# Fitting a minibinder to an acyltransferase from Eubacteriales

The surface this binder covered was a stretch of short strands and loops on an acyltransferase from Eubacteriales, mixing hydrophobic side chains with charged ones. The binder, 89 residues long, approached it with its first and third helices and its C-terminal loop. All structures and binding changes here came from computation, and none was measured in a laboratory.

The target: MYNTVAGRNRLRAGTNNTLDIGASYLKGVKLDIRGRNNTIIIGDLCILKNCTIRIIGDHNVLYISDRVSANQTEFYMEDDRNEIRIGYHTSIEGRTHLAALEATKIQIGEECMFASEIHFRTGDSHSIVDLQGRRFNFSKDIIIGRHVWIGYRVICLKGTKVPDNCVVGAASLLNKEYTTSNSIIAGNPAKVLRNDINWLRERIAENCISVAEQGFWMPEEQIAKQM

The starting binder: MSLLQEFKEAVVKFLSKFDEENDDDDKDEEKFEKEFEEFVKEFLKDFFGNGGTASEKELEKLLDEAKDVFEQGARFFFGSGSSRSSYFF

In silico complex, binder last:
């Protein structure tokens, strides 16, 4: 059996749900699933500590790709047919909450770096109606691209799209589709503050220049094209 | 079982052992690096000592994976809780 799990976990999914965990280190991970036909897939070489997966509904999917690291993170789905997907080698520092409601998705690309105390919500849980009683605050997907750095205490509301290779400043509120890749996005509500940037996990010294030889991230398709 | 799949399972055991045997206060990156290097050496010794075989490509892929796991583990154990980690203003 290659699906080995270590540490003190509560991983009971129930008979009508699917739990598939690869060769990954889980410690203090808890499942709270109330529903059927839900699917939880955790890839290989993940490191998950003190995380909660809570699902209230049917046909929901949590997909955590290989090499994902997360601390103190809650993955929450309410209603049916929601999806949360975390891309390859993305990291979440801690105290973070992802909530998908009303048949929506939260999709996070590969190689992202998320700080702490971040909140993602696809829906408002309650109704806002016009004077004719027609609701208009329906839930909307959240899509985060590849190699996105999200700072401390960012709030990511329904309908947010962040393109590849962006940096979201600490304490920002995201509430719409941002279309400019390679930018700094910050504020409440957040706006593009600077274009034509890149970012690195590595801290480089003041007198150093990070060019191609210093490990700038590039999408895999660009790397293959240059090779 | 393939070299890489056995390595992944062994990595999980290593990470678990390192985390359990070292308090947050006692963890340091130099110790993690030293223990990880020893782990990789012991894994290869055991794998080939038990009749395992691997192509040159499989070995190269394992070494790449080992480097990536080391960097991931180091960031997880020693980057967490840093005031400069993931912050941008």
């Amino acid at each position: 059996m290659y699906n080995t799990v270590a540490g003190r976990n509560r991983l009971r999914a129930g008979t009508n749900n699917t739990l598939d965990i690869g060769a990954s280190y889980l410690k203090g991970v808890k499942l709270d699933i109330r529903g059927r036909n839900n699917t939880i897939i955790i890839g290989d070489l993940c490191i998950l500590k003190n995380c909660t997966i809570r699902i209230i509904g049917d046909h929901n999917v949590l997909y955590i790709s290989d090499r994902v690291s997360a601390n103190q993170t809650e993955f929450y789905m309410e209603d049916d047919r929601n999806e949360i997907r975390i891309g390859y080698h993305t990291s979440i520092e801690g105290r973070t909450h992802l909530a998908a409601l009303e048949a929506t998705k939260i999709q996070i690309g590969e190689e992202c770096m998320f700080a702490s105390e971040i909140h993602f919500r696809t829906g408002d849980s309650h109704s806002i109606v016009d004077l004719q009683g027609r609701r208009f605050n329906f839930s909307k997907d959240i899509i985060i691209g590849r190699h996105v750095w999200i700072g401390y205490r960012v709030i990511c509301l329904k309908g947010t799209k962040v393109p590849d290779n962006c940096v979201v400043g600490a304490a920002s509120l995201l509430n719409k589709e941002y279309t400019t890749s390679n930018s700094i996005i910050a504020g409440n509500p957040a706006k593009v503050l600077r274009n034509d940037i890149n970012w690195l996990r590595e801290r480089i010294a003041e007198n150093c220049i990070s060019v191609a030889e210093q490990g700038f991230w590039m999408p895999e398709e660009q790397i293959a094209k240059q090779m | 079982m393939s070299l890489l799949q056995e390595f992944k399972e062994a990595v999980v055991k290593f990470l678990s052992k390192f985390d359990e045997e070292n308090d947050d206060d006692d963890k340091d990156e130099e110790k993690f690096e030293k223990e990880f290097e020893e782990f990789v050496k012991e894994f290869l010794k055991d794998f080939f000592g038990n009749g395992g075989t691997a192509s040159e490509k499989e070995l190269e892929k394992l070494l790449d994976e080992a480097k990536d796991v080391f960097e991931q583990g180091a960031r997880f154990f020693f980057g967490s809780g840093s005031s400069r980690s993931s912050y941008f203003f």

At each step, a script mutated the best binder so far, the working design, and the variant was compared with it. Residues belong to the binder unless marked as the target's.

## 1. Leu15→Met + Glu20→Lys + Gln72→Glu + Arg84→Gly

This variant was predicted to bind far more weakly, and it found no reliable placement. Gln72, in the third helix, had hydrogen-bonded to target Arg67 and Ser69 and to the backbone of target Leu45. Glutamate cannot donate hydrogen bonds as an amide does, a plausible cause, although Leu15 had also lain against target Tyr25 and Ile47.

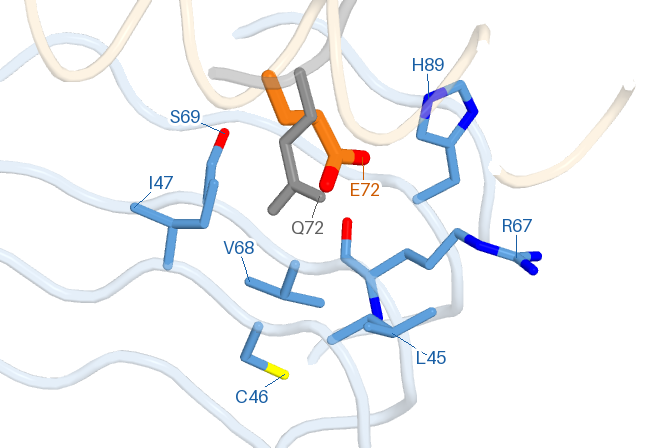
Gln72→Glu beside target Leu45, Arg67 and Ser69, with the old side chain gray, the new one orange and the target blue. Only one of the repeated predictions is pictured each time, with dashes for its possible hydrogen bonds; the text follows the consensus of the predictions, so the two can differ.

## 2. Glu65→Gln + Arg75→Tyr + Ser82→His + Ser85→Arg

A much weaker binder was expected, again with no dependable pose. Glu65, in the third helix, gave up the charge behind its salt bridge to target Arg67. Arg75 had sat near the like-charged target Arg201, and the loop serines had made little contact. The four effects could not be separated.

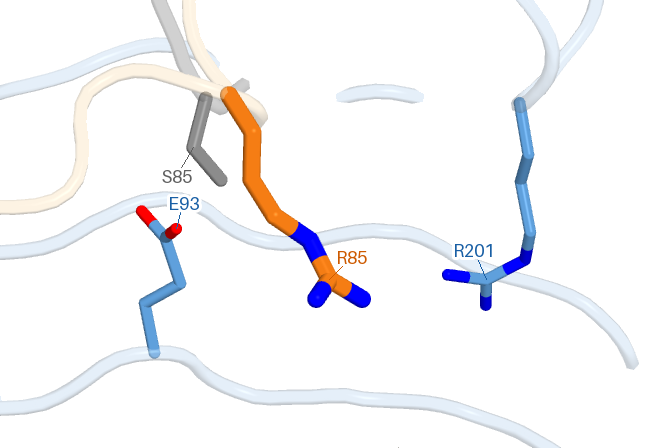
Ser85→Arg with target Glu93 and Arg201.

## 3. Asp19→Arg

Predicted binding weakened sharply, and the binder's position became uncertain. From the first helix, Asp19 had hydrogen-bonded to target Tyr25 and formed salt bridges with target Lys27 and Lys49. Arginine presumably turned attraction to those lysines into repulsion.

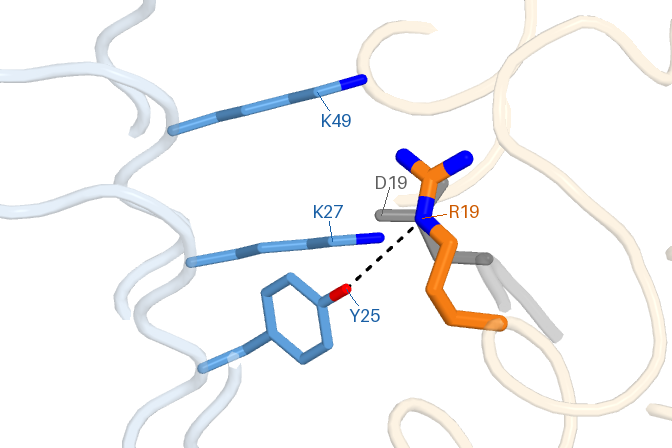
Asp19→Arg with target Tyr25, Lys27 and Lys49.

## 4. Val11→Ile

The isoleucine variant was predicted to bind more weakly. Both side chains rested against target Leu45, but nearby Leu15 lost touch with target Tyr25. The extra methyl group may have nudged the first helix.

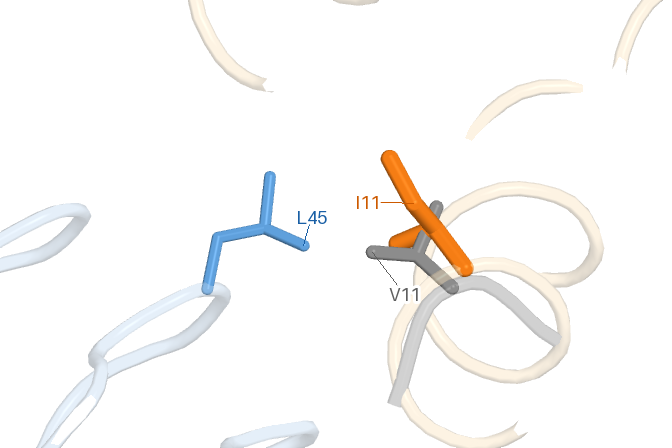
Val11→Ile beside target Leu45.

## 5. Arg84→Asp

This charge reversal in the loop was expected to give a weaker binder. Arginine had no consistent partner, and aspartate only grazed target Ala115, while Ser86 lost its contact with that alanine. These small changes offered no clear explanation.

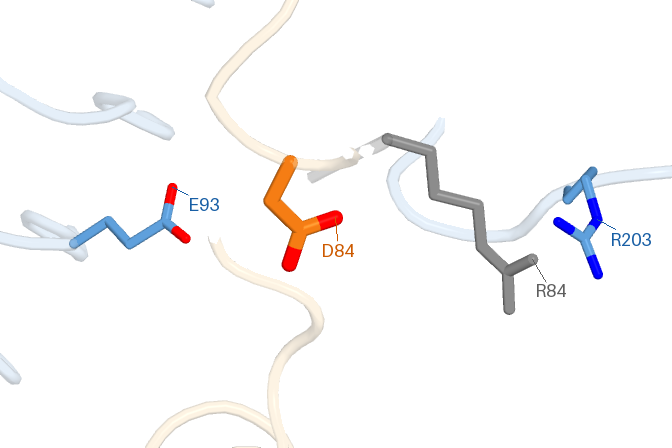
Arg84→Asp with target Glu93 and Arg203.

## 6. Glu9→Gln + Val69→Arg + Phe76→Tyr + Arg84→Lys

The prediction was for much weaker binding, with no trustworthy pose. In the third helix, Val69 had touched target Leu45, and Phe76 had lain across target Ile47, Lys49 and Asn71. A long, charged arginine beside the leucine seemed the likeliest problem, though it was never tried alone.

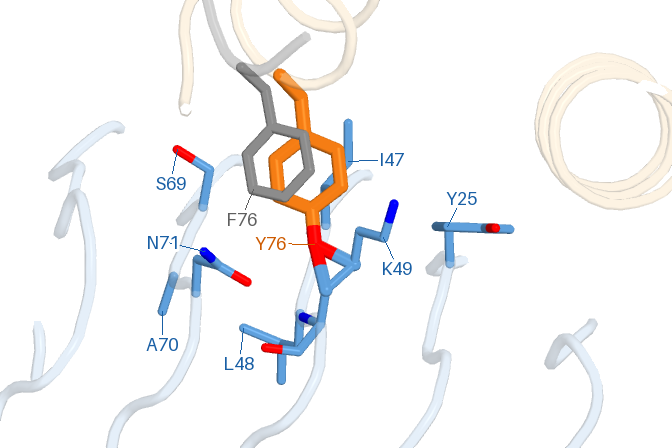
Phe76→Tyr among target Tyr25, Ile47, Lys49 and Asn71.

## 7. Ser16→Ala

This variant was predicted to bind more tightly and became the working design. Alanine lay against target Tyr25, as serine had, and Ser86 lost contact with target Ala115. With no new contact to credit, the explanation may be that a small nonpolar side chain suited the aromatic ring, or that alanine steadied the first helix.

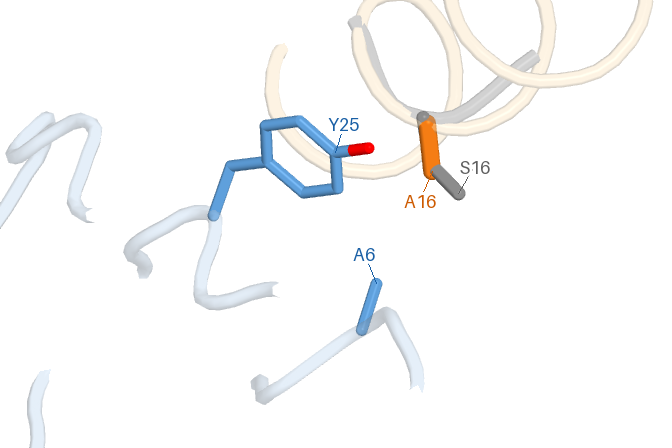
Ser16→Ala with target Ala6 and Tyr25.

## 8. Phe77→Tyr

Adding a hydroxyl was expected to make a weaker binder. Phe77, in the third helix, had no lasting contact with the target, and tyrosine merely brushed target Tyr25 and Lys49. The contacts left the decline unexplained.

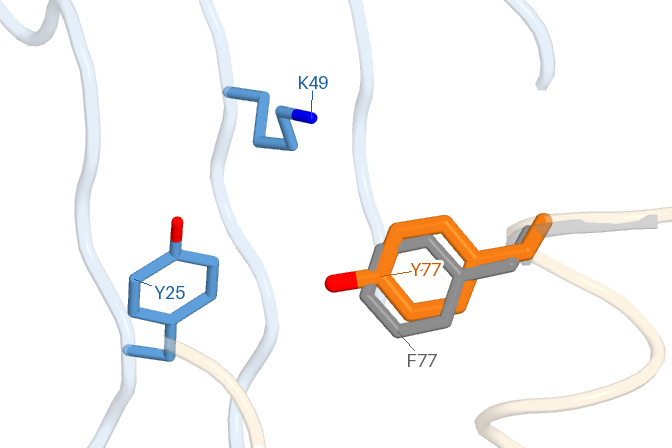
Phe77→Tyr near target Tyr25 and Lys49.

## 9. Glu65→Asn

The variant was predicted to bind much more weakly. In the current working design, Glu65 touched target Leu45 without a steady salt bridge. Asparagine kept that contact and hydrogen-bonded to target Arg67, while Asp64 paired with the same arginine and Asp68 bonded to target His89.

However, Val11 left target Leu45, Asp19 lost target Lys49, and Asp68 lost its backbone hydrogen bond with target Arg67. The new polar contacts apparently did not make up for the old ones.

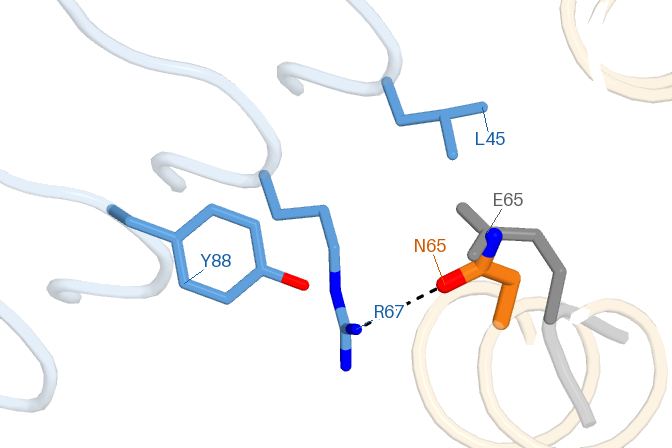
Glu65→Asn with target Leu45, Arg67 and Tyr88.

## 10. Glu9→Phe + Val12→Leu + Asp19→Phe + Phe89→Leu

These mutations were expected to yield a far weaker binder, and no convincing complex emerged. Phenylalanine could supply neither the hydrogen bond nor the salt bridges of Asp19, a likely cost given step 3. Leucine might also have crowded Val12's place against target Ala23, Ser24 and Tyr25, while terminal Phe89 had been touching target Gly169 and Ile184.

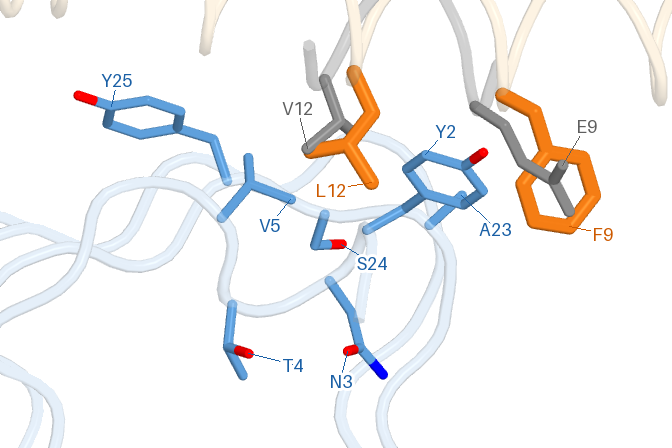
Val12→Leu and Glu9→Phe with target Asn3, Thr4, Ala23, Ser24 and Tyr25.

## 11. Ala16→Leu

Leucine was predicted to bind far more weakly, with no well-defined pose. Alanine had sat directly against target Tyr25. Since serine was tolerated there and alanine preferred, the site probably had room only for a small side chain.

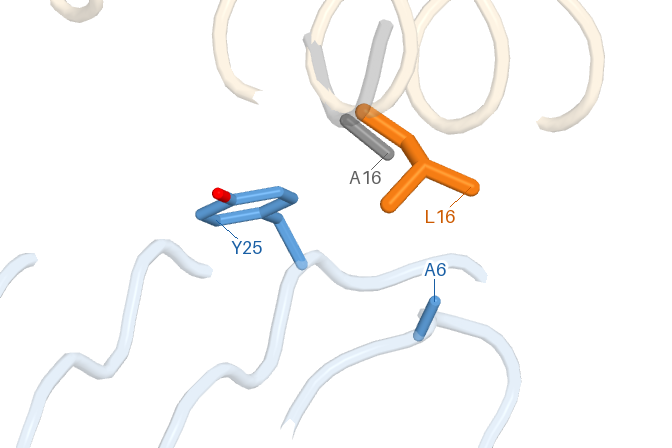
Ala16→Leu with target Ala6 and Tyr25.

## 12. Lys8→Trp + Glu9→Asp + Leu15→Tyr + Asp68→Asn

Here the expectation was a much weaker binder. In the first helix, Trp8 still touched target Asp44 and Leu45 but lacked lysine's salt bridge to the aspartate. Tyr15 kept leucine's partners, and Asp9 gained a hydrogen bond to target Thr4.

In the third helix, Asn68 all but let go of target Arg67. Although Glu65 paired with that arginine, Gln72 lost hydrogen bonds to it and to target Ser69. Damage to both helices' polar contacts probably outweighed the gains.

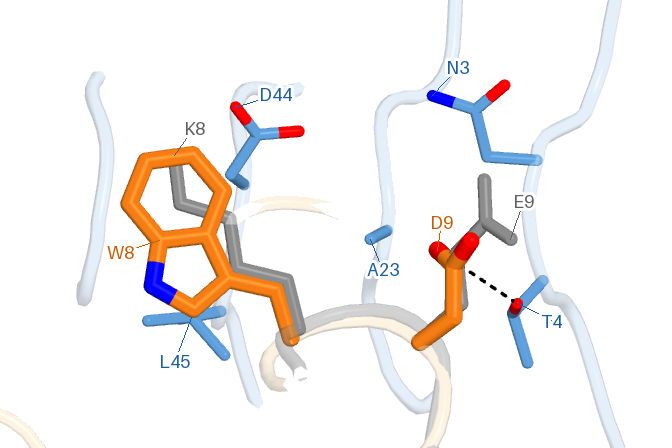
Lys8→Trp and Glu9→Asp with target Thr4, Ala23, Asp44 and Leu45.

## 13. Lys8→Glu

Reversing this charge was predicted to weaken binding greatly. Glutamate still touched target Leu45, but now faced target Asp44 with a like charge. Asp68 and Gln72 lost hydrogen bonds with target Arg67, even as Glu65 gained a salt bridge to it. Together with step 12, this suggested that lysine's positive charge mattered.

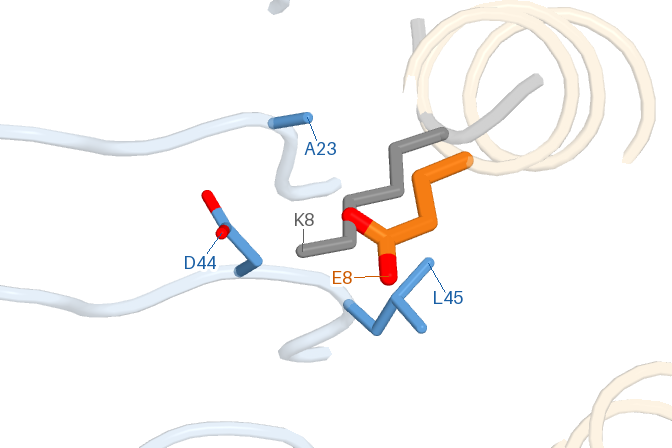
Lys8→Glu with target Ala23, Asp44 and Leu45.

## 14. Lys34→Arg + Asp64→Asn + Asp68→Leu + Phe88→Lys

This combination was expected to be a stronger binder, and all four mutations joined Ala16 in the working design. Leu68 gave up aspartate's salt bridge to target Arg67 but kept the close contact and backbone hydrogen bond, perhaps because leucine suits the hydrocarbon stretch of an arginine.

Positions 34 and 64 stayed clear of the target. Phe88 had by now drifted out of contact, and Lys88 only skimmed target Trp149. Elsewhere, Val11 left target Leu45, and Asp19 lost target Lys27 while keeping target Lys49. No single mutation could be credited.

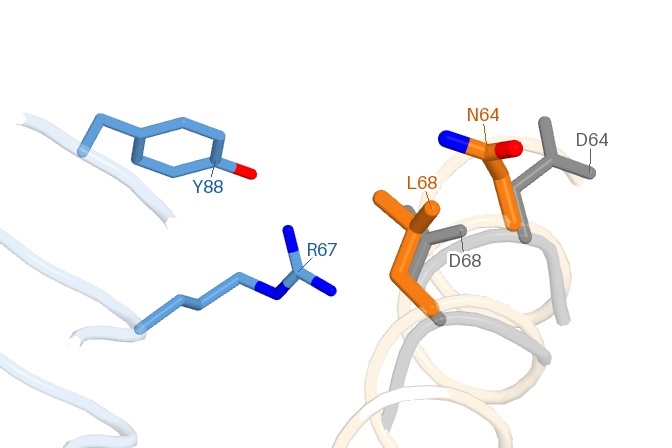
Asp68→Leu and Asp64→Asn with target Arg67 and Tyr88.

## 15. Val69→Thr + Gln72→Trp + Gly81→Lys + Ser85→Ile

Much weaker binding was predicted, and the binder shifted. Trp72 spread toward target His89, Thr90 and Ser91, keeping a bond to the backbone of target Arg67 but losing glutamine's other hydrogen bonds. Thr69 traded contact with target Leu45 for a hydrogen bond to target Arg67.

In the loop, Lys81 lost glycine's backbone hydrogen bond with target Glu93, while Ile85 settled against target Trp149. The bulky tryptophan may have displaced the third helix, though it was not tested alone.

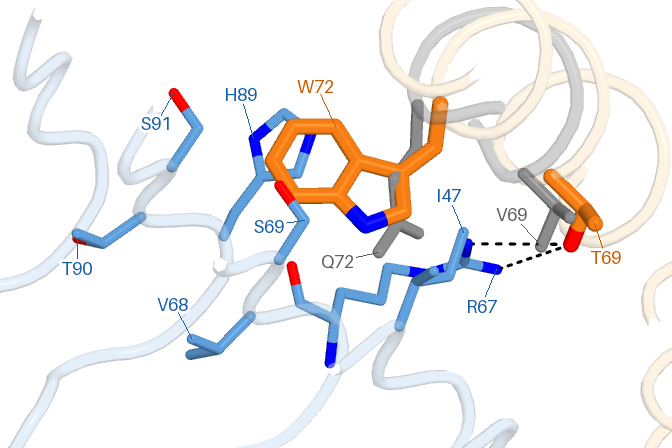
Gln72→Trp and Val69→Thr with target Ile47, Arg67, Ser69 and His89.

## 16. Val12→Glu + Leu15→Met + Asp19→Ser + Gln72→Lys

This variant was expected to be a far weaker binder and could not be placed reliably. It put a charge at Val12's snug site, removed Asp19's salt bridge to target Lys49, and replaced Gln72's amide with a positive group near target Arg67. Any of these might have been responsible.

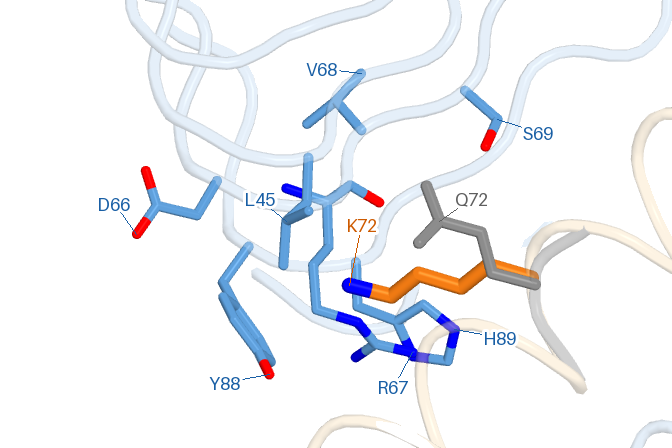
Gln72→Lys, laid onto the working design's pose, with target Leu45, Arg67 and Ser69.

## The resulting design

The best design came from step 14 and carried Ser16→Ala + Lys34→Arg + Asp64→Asn + Asp68→Leu + Phe88→Lys. It was predicted to bind much more tightly than the starting binder, with a confidently modelled interface.

Its sequence: MSLLQEFKEAVVKFLAKFDEENDDDDKDEEKFEREFEEFVKEFLKDFFGNGGTASEKELEKLLNEAKLVFEQGARFFFGSGSSRSSYKF

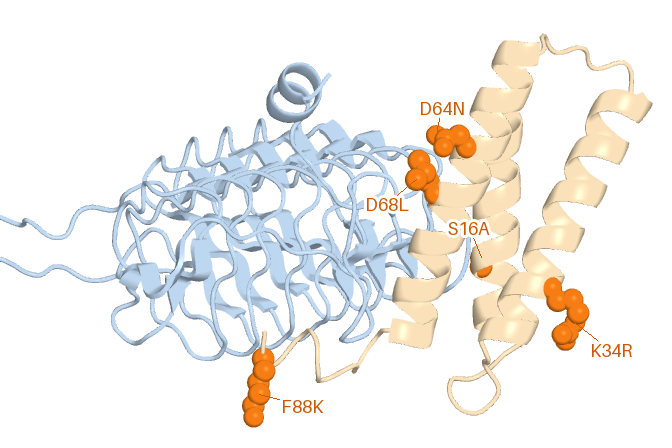
The final complex, with the target pale blue, the binder pale orange and the side chains that differ from the start as orange spheres.

## What this target wanted

On the first helix, the predictions favored complementary charges at either end of a compact nonpolar patch: Lys8 facing target Asp44, and Asp19 facing target Tyr25 and Lys49. Between them, Val12 and a small Ala16 met target Tyr25, and Leu15 met target Ile47.

On the third helix, they favored keeping Glu65 and Val69 against target Leu45, Phe76 over target Ile47, and Gln72's amide bonded to target Arg67 and Ser69. Leucine at 68 was compatible with tighter predicted binding, so that salt bridge appeared dispensable. In the loop, Gly81 and Ser86 bonded to target Glu93, Tyr87 met target Tyr152, and Phe89 covered target Val167 and Ile184. Support for many of these positions came only from modelled contacts or combined mutations.

The clearest things to avoid were charge reversals at 8 and 19, bulk at 16 and asparagine at 65. Even conservative enlargements at 11 and 77 lowered predicted binding, and new polar contacts gave no predicted benefit when established ones were lost on both helices.